# Nanobody side chains against a DUF4160 protein

An arginine projects from a helix of the target, a bacterial DUF4160 domain-containing protein, and forms a salt bridge with the starting nanobody. All structures and binding outcomes here are computed, not measured.

Target: MPTVARDGEFRFIVHTDELPFEPPHVHVRFGGQEVRIELEGGTFMDEPPSGKYRAILEAYARHAKEIRATWARIHESIKGGEVER

Starting nanobody: QVQLVESGGGLVQAGGTLKLSCAASGSISSMAYVAWYRQAPGKQRELVASILFEDNIDYADSVKGRFTISKDNAENTLYLRMNSLKPEDTAVYYCKATRVDDDRGYEYWGQGTQVTVSS

A model of the two together, with the target as the first chain:
């Protein structure tokens, strides 16, 4: 799974194997840990460690355009369909 | 403990313009995420437009080029200007805000304002 962006200790990774019923999301790796963030609102799907909430979301915001574009490119080429919300 | 109150909805003919407002009881500049969502009868709520922090703006494909999200930090108000309205834009429009600190996020929703676009 390619790293889409890196921001200090945080690495943002888009997975190709998301299930159709999961909201679009990105994986954030840092310090041997990993959490998922929904792309739409930067909503955490996994609880980050105390002290990391704002830092991760700020890093996501700095790269959100690239992350969302990469997600769309990867998942449109693989799935090709509409996903109902 | 933030309250969001939407206003500016109403009945408008297709091709018309509306401007929605969302007044926040707290500081809107401290919100990490502010957005407009909408829900039409019998459909799921969907994102219309959002601002993540100050400069990351996103729009649903169905509204790009017609709607503009903005905020006024001094007035603690989020706006949605809607041009070239279509019957498909008929929905209840909701304001959302998210505040984050170091160890948790806080989510706030307004009660909604009805927009009805007649053909």
């Amino acid at each position: 799974m390619p790293t889409v962006a890196r921001d200090g200790e945080f690495r943002f990774i888009v997975h190709t194997d998301e299930l159709p019923f999961e909201p679009p999301h990105v994986h954030v790796r840092f310090g041997g840990q990993e959490v998922r963030i929904e792309l739409e609102g930067g909503t955490f799907m996994d609880e980050p460690p105390s002290g990391k909430y704002r830092a991760i979301l700020e890093a996501y915001a700095r790269h959100a355009k690239e992350i969302r574009a990469t997600w769309a490119r990867i998942h449109e080429s693989i799935k090709g369909g509409e996903v109902e919300r | 403990q933030v309250q969001l109150v939407e206003s500016g909805g109403g009945l408008v003919q297709a091709g018309g313009t509306l401007k929605l407002s969302c007044a926040a009881s707290g500081s809107i500049s401290s919100m990490a995420y502010v957005a407009w969502y909408r829900q039409a009868p019998g459909k799921q709520r969907e994102l219309v437009a959002s601002i993540l922090f100050e400069d990351n703006i996103d729009y649903a494909d169905s509204v790009k080029g017609r709607f503009t999200i903005s905020k006024d930090n001094a007035e603690n108000t989020l706006y949605l200007r809607m041009n070239s309205l279509k019957p498909e834009d008929t929905a209840v429009y909701y304001c959302k805000a998210t505040r984050v600190d170091d160890d948790r996020g806080y989510e706030y929703w307004g009660q909604g304002t009805q927009v009805t676009v007649s053909s």

Numbering is sequential along each chain, not by an antibody scheme. The nanobody's CDR2 lies against the target's helical stretch from Leu57 to that arginine, Arg68, while CDR3 meets target residues 51–54. Each design modifies the incumbent, the best sequence so far. Replacements always refer to the binder.

## p.Leu52Val + p.Asp101Lys

Does this pair compromise predicted recognition of the target?

Result: Yes, severely, and the start remains the incumbent. Previously, CDR2's Leu52 rests on target Tyr60 and Ala61, and CDR3's Asp101 shares a backbone hydrogen bond with target Arg54. The variant cannot be placed reliably, so neither shortening nor charge reversal can be singled out.

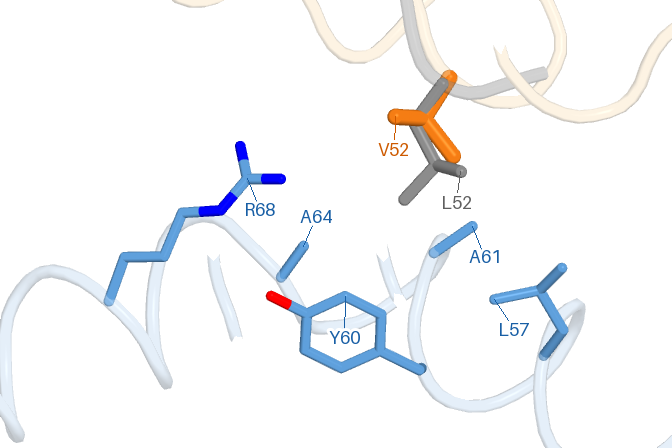
p.Leu52Val overlaid on the earlier pose near target Tyr60 and Ala61, with the old side chain gray, the new orange and the target blue. Dashes in these pictures mark polar contacts in a single prediction; the text counts only contacts that most of the models share.

## p.Asp55Leu + p.Asp101Thr

Does this pair bring stronger predicted binding than the incumbent's?

Result: Yes, and both replacements carry forward. In CDR2, Asp55 has no lasting contact, whereas Leu55 lies against target Ala61 and Arg62, plausibly adding nonpolar contact. Thr101 keeps the backbone bond to target Arg54.

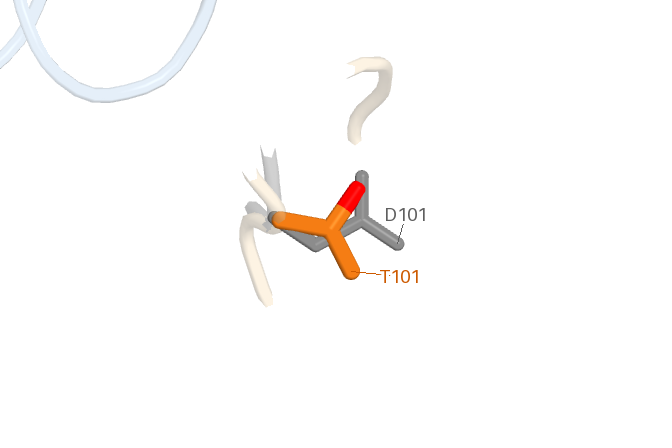
p.Asp101Thr, with no target residue near enough to draw.

## p.Tyr33Asp + p.Leu52Ile

Identify the impact on predicted binding strength.

Result: It falls sharply. CDR1's Tyr33 covers target Gly41, a contact Asp33 loses. Ile52 keeps target Ala61 but loses Tyr60. Both losses may contribute.

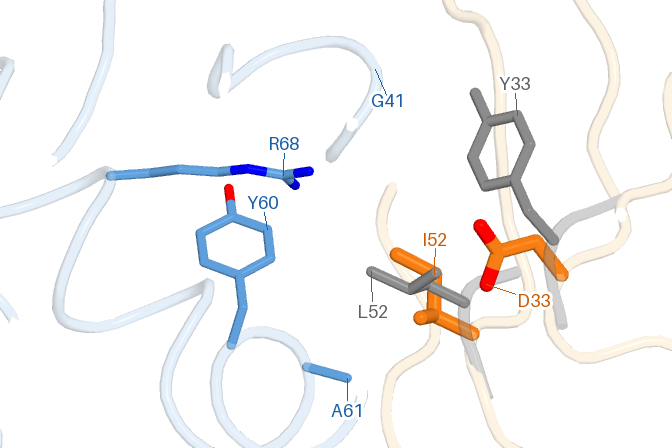
p.Tyr33Asp + p.Leu52Ile near target Gly41, Tyr60 and Ala61.

## p.Val100Tyr

Could you please say whether this replacement is predicted to favor binding?

Result: No, it is highly unfavorable. CDR3's Val100 nestles against target Tyr53 and Arg54. Tyrosine adds target Phe44, Leu57 and a hydrogen bond to Gly42's backbone, but binder Thr101 loses its backbone bond. The ring may displace the loop.

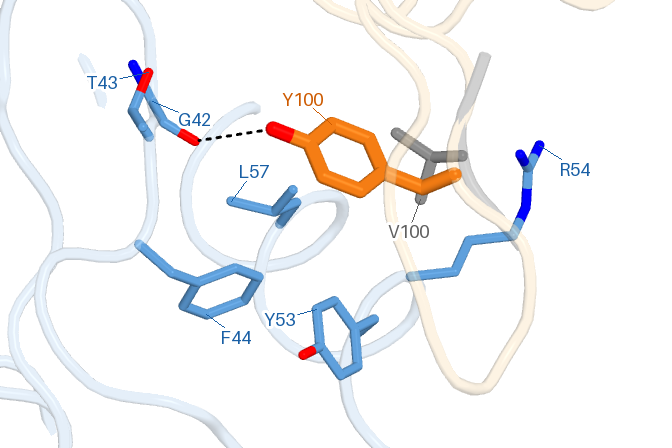
p.Val100Tyr among target Gly42, Phe44, Tyr53, Arg54 and Leu57.

## p.Asp58Glu + p.Gly105Tyr

How would this pair change the modelled interaction?

Result: It likely wouldn't, and the incumbent stays. CDR2's Glu58 preserves the salt bridge to target Arg68. CDR3's Gly105 only grazes target Tyr53, while Tyr105 contacts it, Phe44 and Thr43, hydrogen-bonding to the last. These additions bring no evident net gain.

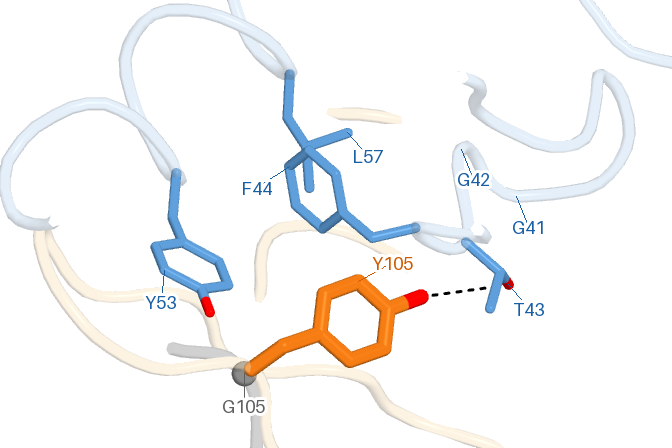
p.Gly105Tyr beside target Thr43, Phe44 and Tyr53.

## p.Asp102Gln

Does this replacement compromise predicted recognition?

Result: No, recognition is essentially unaffected, and Asp102 stays. Both residues bond backbone to backbone with target Gly51, Lys52 and Tyr53, suggesting that this CDR3 position needs no charge.

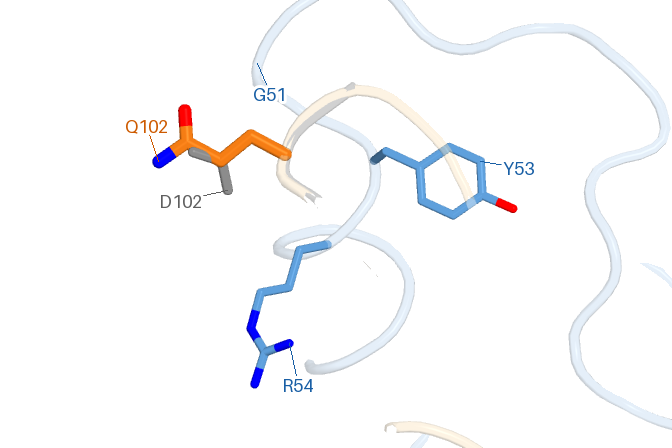
p.Asp102Gln near target Gly51, Tyr53 and Arg54.

## p.Leu52Val + p.Ile57Leu

Does this pair bring stronger predicted binding?

Result: No, it weakens greatly. Val52 loses target Tyr60 and scarcely reaches Ala61, while binder position 57 gives up a marginal contact with target Lys65. Leucine's reach at 52 probably matters, though neither replacement is isolated.

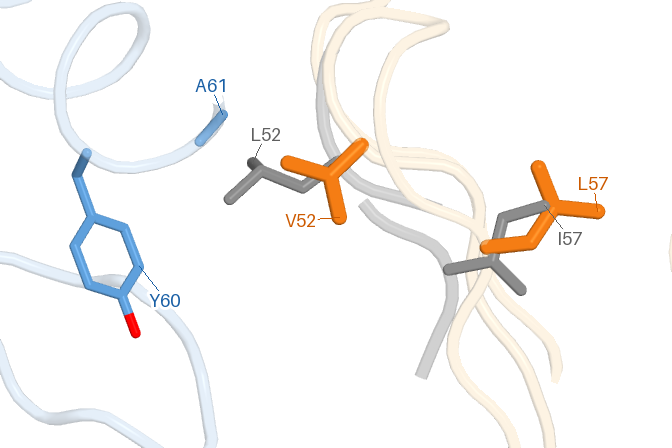
p.Leu52Val + p.Ile57Leu near target Tyr60 and Ala61.

## p.Gly105Pro

Identify this replacement's impact on predicted binding strength.

Result: It decreases. Proline meets target Tyr53 more fully than glycine, but binder Asp102 and Asp103 lose hydrogen bonds to the backbones of target Lys52 and Gly51, respectively. Proline's rigidity may distort CDR3.

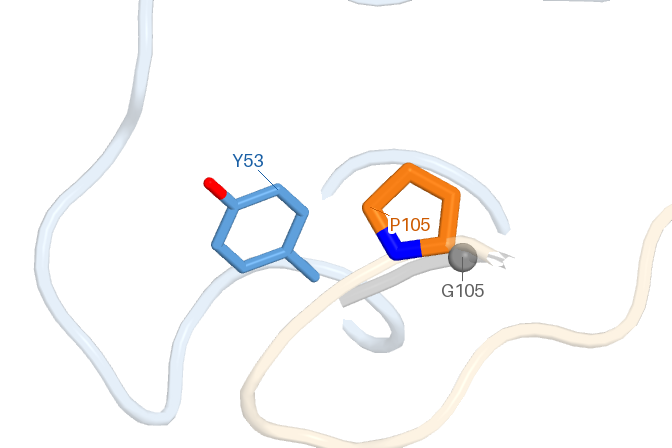
p.Gly105Pro beside target Tyr53.

## p.Phe53Leu + p.Asp102Asn

Would you mind saying whether this pair is predicted to favor binding?

Result: No, it is unfavorable. CDR2's Phe53 spans target Arg54, Leu57, Glu58 and Ala61, and the smaller leucine misses Arg54. Asn102 keeps its backbone bond to target Gly51 but loses those to Lys52 and Tyr53. Binder Thr101's bond also disappears. Either replacement could be responsible.

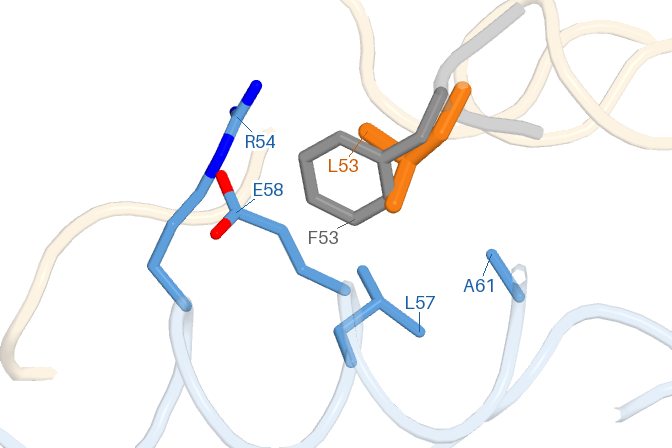
p.Phe53Leu against target Arg54, Leu57, Glu58 and Ala61.

## p.Tyr33Asp + p.Leu55Arg

How would this pair change the modelled interaction?

Result: It would weaken it. Asp33 only brushes target Gly41, where tyrosine sits snugly. Arg55 keeps leucine's contacts with target Ala61 and Arg62 but brings positive charge beside the latter. Either could be costly.

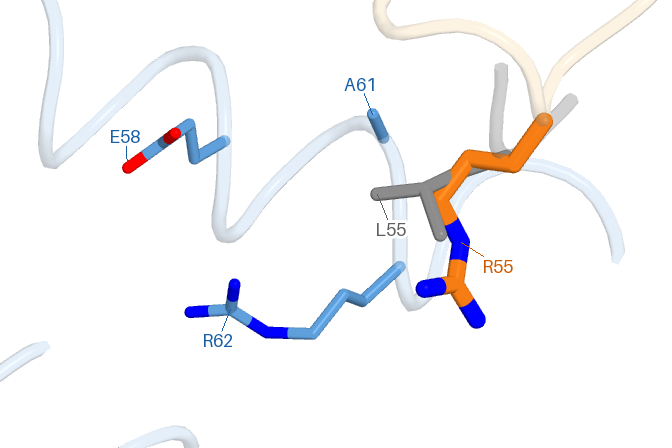
p.Leu55Arg near target Glu58, Ala61 and Arg62.

## p.Leu55Ala + p.Arg104Gly

Does this pair compromise predicted recognition?

Result: Yes. Ala55 loses leucine's hold on target Ala61 and Arg62. CDR3 position 104 just skims target Tyr53 with either residue. Lost packing is the visible explanation, although glycine could also loosen the loop.

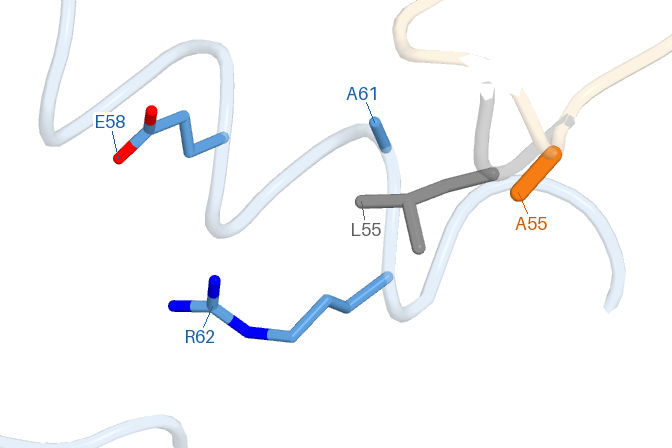
p.Leu55Ala near target Glu58, Ala61 and Arg62.

## p.Leu55Asp + p.Asn56Phe

Does this pair bring stronger predicted binding?

Result: No, it roughly matches the incumbent, which stays. In CDR2, Asn56 contacts target Ala64, and phenylalanine extends to Lys65 and Arg68. Asp55 still touches target Ala61 and Arg62, with a more polar side chain. The replacements may be neutral or may offset each other.

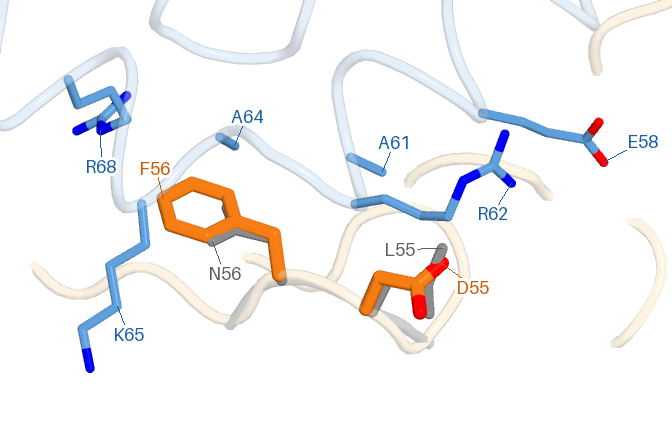
p.Leu55Asp + p.Asn56Phe along target Ala61, Arg62, Ala64, Lys65 and Arg68.

## p.Phe53His

Identify this replacement's impact on predicted binding strength.

Result: It drops steeply. Histidine retains target Glu58 and Ala61 but loses Arg54 and Leu57. Its smaller, more polar ring apparently covers this patch poorly.

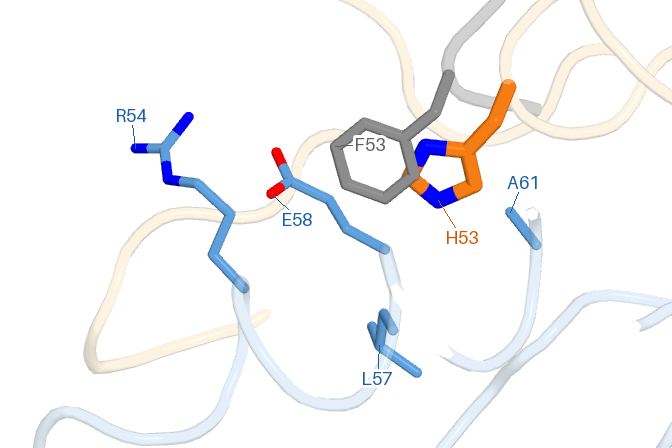
p.Phe53His near target Arg54, Leu57, Glu58 and Ala61.

## p.Phe53Leu + p.Val100Thr

May I ask whether this pair is predicted to favor binding?

Result: No, it is unfavorable. Leu53 again misses target Arg54. Thr100 touches target Leu57 instead of Tyr53 and Arg54, with a hydroxyl in place of a valine methyl. Both replacements remove packing around that arginine, so they may share the cost.

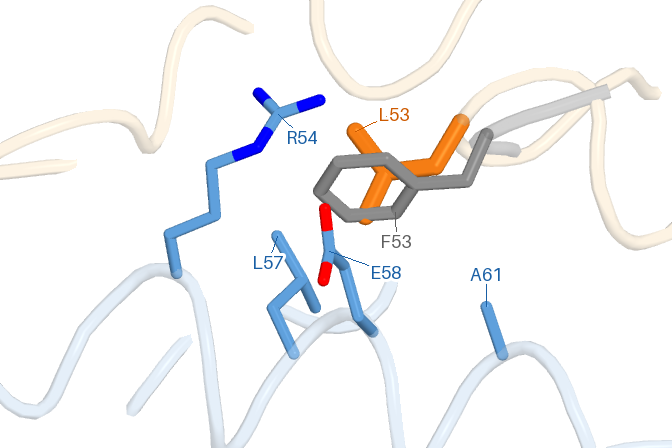
p.Phe53Leu beside target Arg54, Leu57, Glu58 and Ala61.

## p.Val100Gln

How would this replacement change the modelled interaction?

Result: It would weaken it greatly. Glutamine trades valine's close fit against target Tyr53 and Arg54 for glancing contact with Phe44 and Tyr53. Together with the tyrosine and threonine designs, this suggests a preference for a compact, nonpolar side chain.

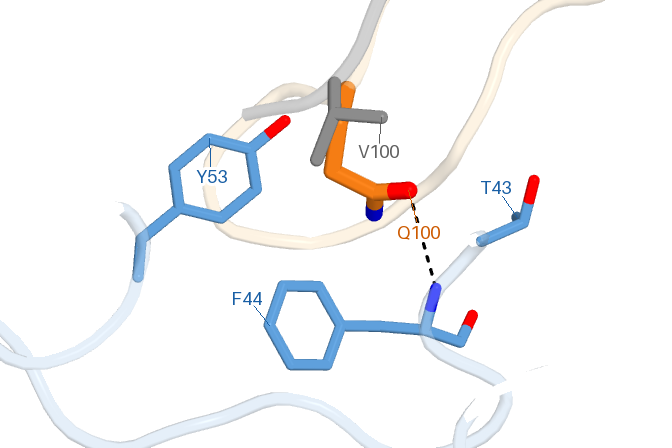
p.Val100Gln near target Thr43, Phe44 and Tyr53, with the old binder overlaid on the new pose.

## p.Thr101Asp

Does this reversion compromise predicted recognition?

Result: No, recognition is about the same, and Thr101 stays. Either residue makes the backbone bond to target Arg54. This design differs from the start only by Leu55, which points to that leucine as the source of the earlier gain.

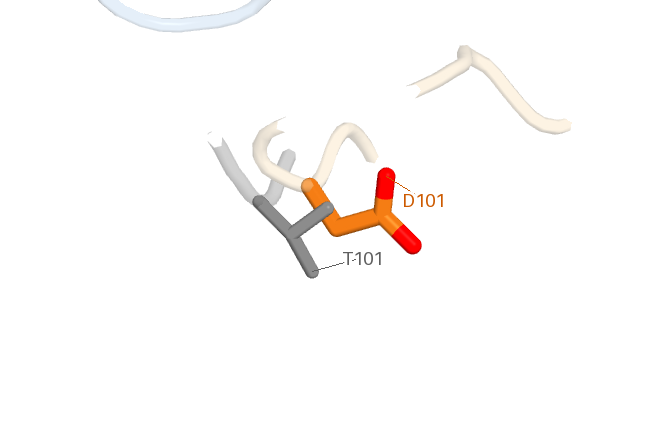
p.Thr101Asp, with no target residue close enough to appear.

## p.Asn56Thr + p.Asp58Arg

Does this pair bring stronger predicted binding?

Result: No, it weakens. Thr56 keeps the contact with target Ala64. Arg58 hydrogen-bonds to the backbones of target Leu39 and Glu40, but replaces the salt bridge to Arg68 with adjacent positive charges. That reversal is the likelier cause.

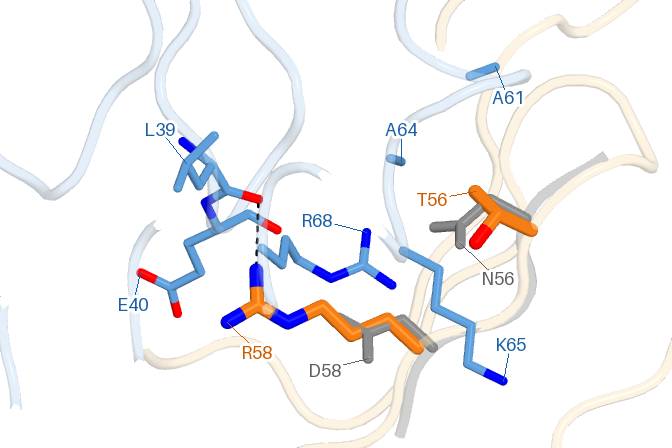
p.Asn56Thr + p.Asp58Arg near target Leu39, Glu40, Ala64 and Arg68.

## p.Asn56Phe

Identify this replacement's impact on predicted binding strength.

Result: It increases, and this design becomes the incumbent. Phenylalanine keeps target Ala64 and adds Lys65 and Arg68, whose long side chains offer a ring nonpolar surface. In the earlier pairing, exchanging Leu55 for aspartate apparently cancelled this benefit.

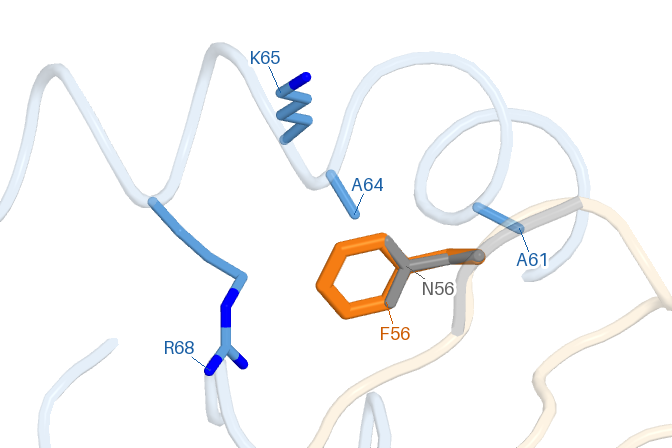
p.Asn56Phe against target Ala64, Lys65 and Arg68.

## What the target wants

The best design carries p.Asp55Leu + p.Asn56Phe + p.Asp101Thr. It has a confidently modelled interface and is predicted to bind far better than the start.

Final nanobody: QVQLVESGGGLVQAGGTLKLSCAASGSISSMAYVAWYRQAPGKQRELVASILFELFIDYADSVKGRFTISKDNAENTLYLRMNSLKPEDTAVYYCKATRVTDDRGYEYWGQGTQVTVSS

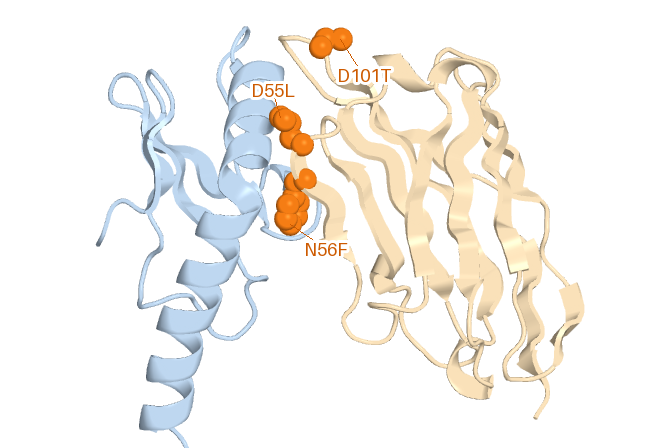
The final complex, with the target pale blue, the binder pale orange and the changed side chains as orange spheres.

The predictions favor broad hydrophobic coverage of the target's helical face by CDR2: Leu52 on target Tyr60 and Ala61, Phe53 from Arg54 to Ala61, Leu55 on Ala61 and Arg62, and Phe56 on Ala64, Lys65 and Arg68. They also favor an acid at binder position 58 for target Arg68, and keeping Tyr33 over target Gly41, although those positions and 52 are only ever changed in pairs.

In CDR3, they favor compact, nonpolar Val100 and intact backbone bonds from positions 101 and 102 to target residues 51–54. Position 101 accepts aspartate or threonine, and 102 accepts aspartate or glutamine.

They disfavor smaller side chains at binder positions 33 and 53, valine or isoleucine at 52, positive charge at 58, bulky or polar residues at 100, and proline at 105. Extra contacts appear to help only when the existing packing and backbone bonds survive.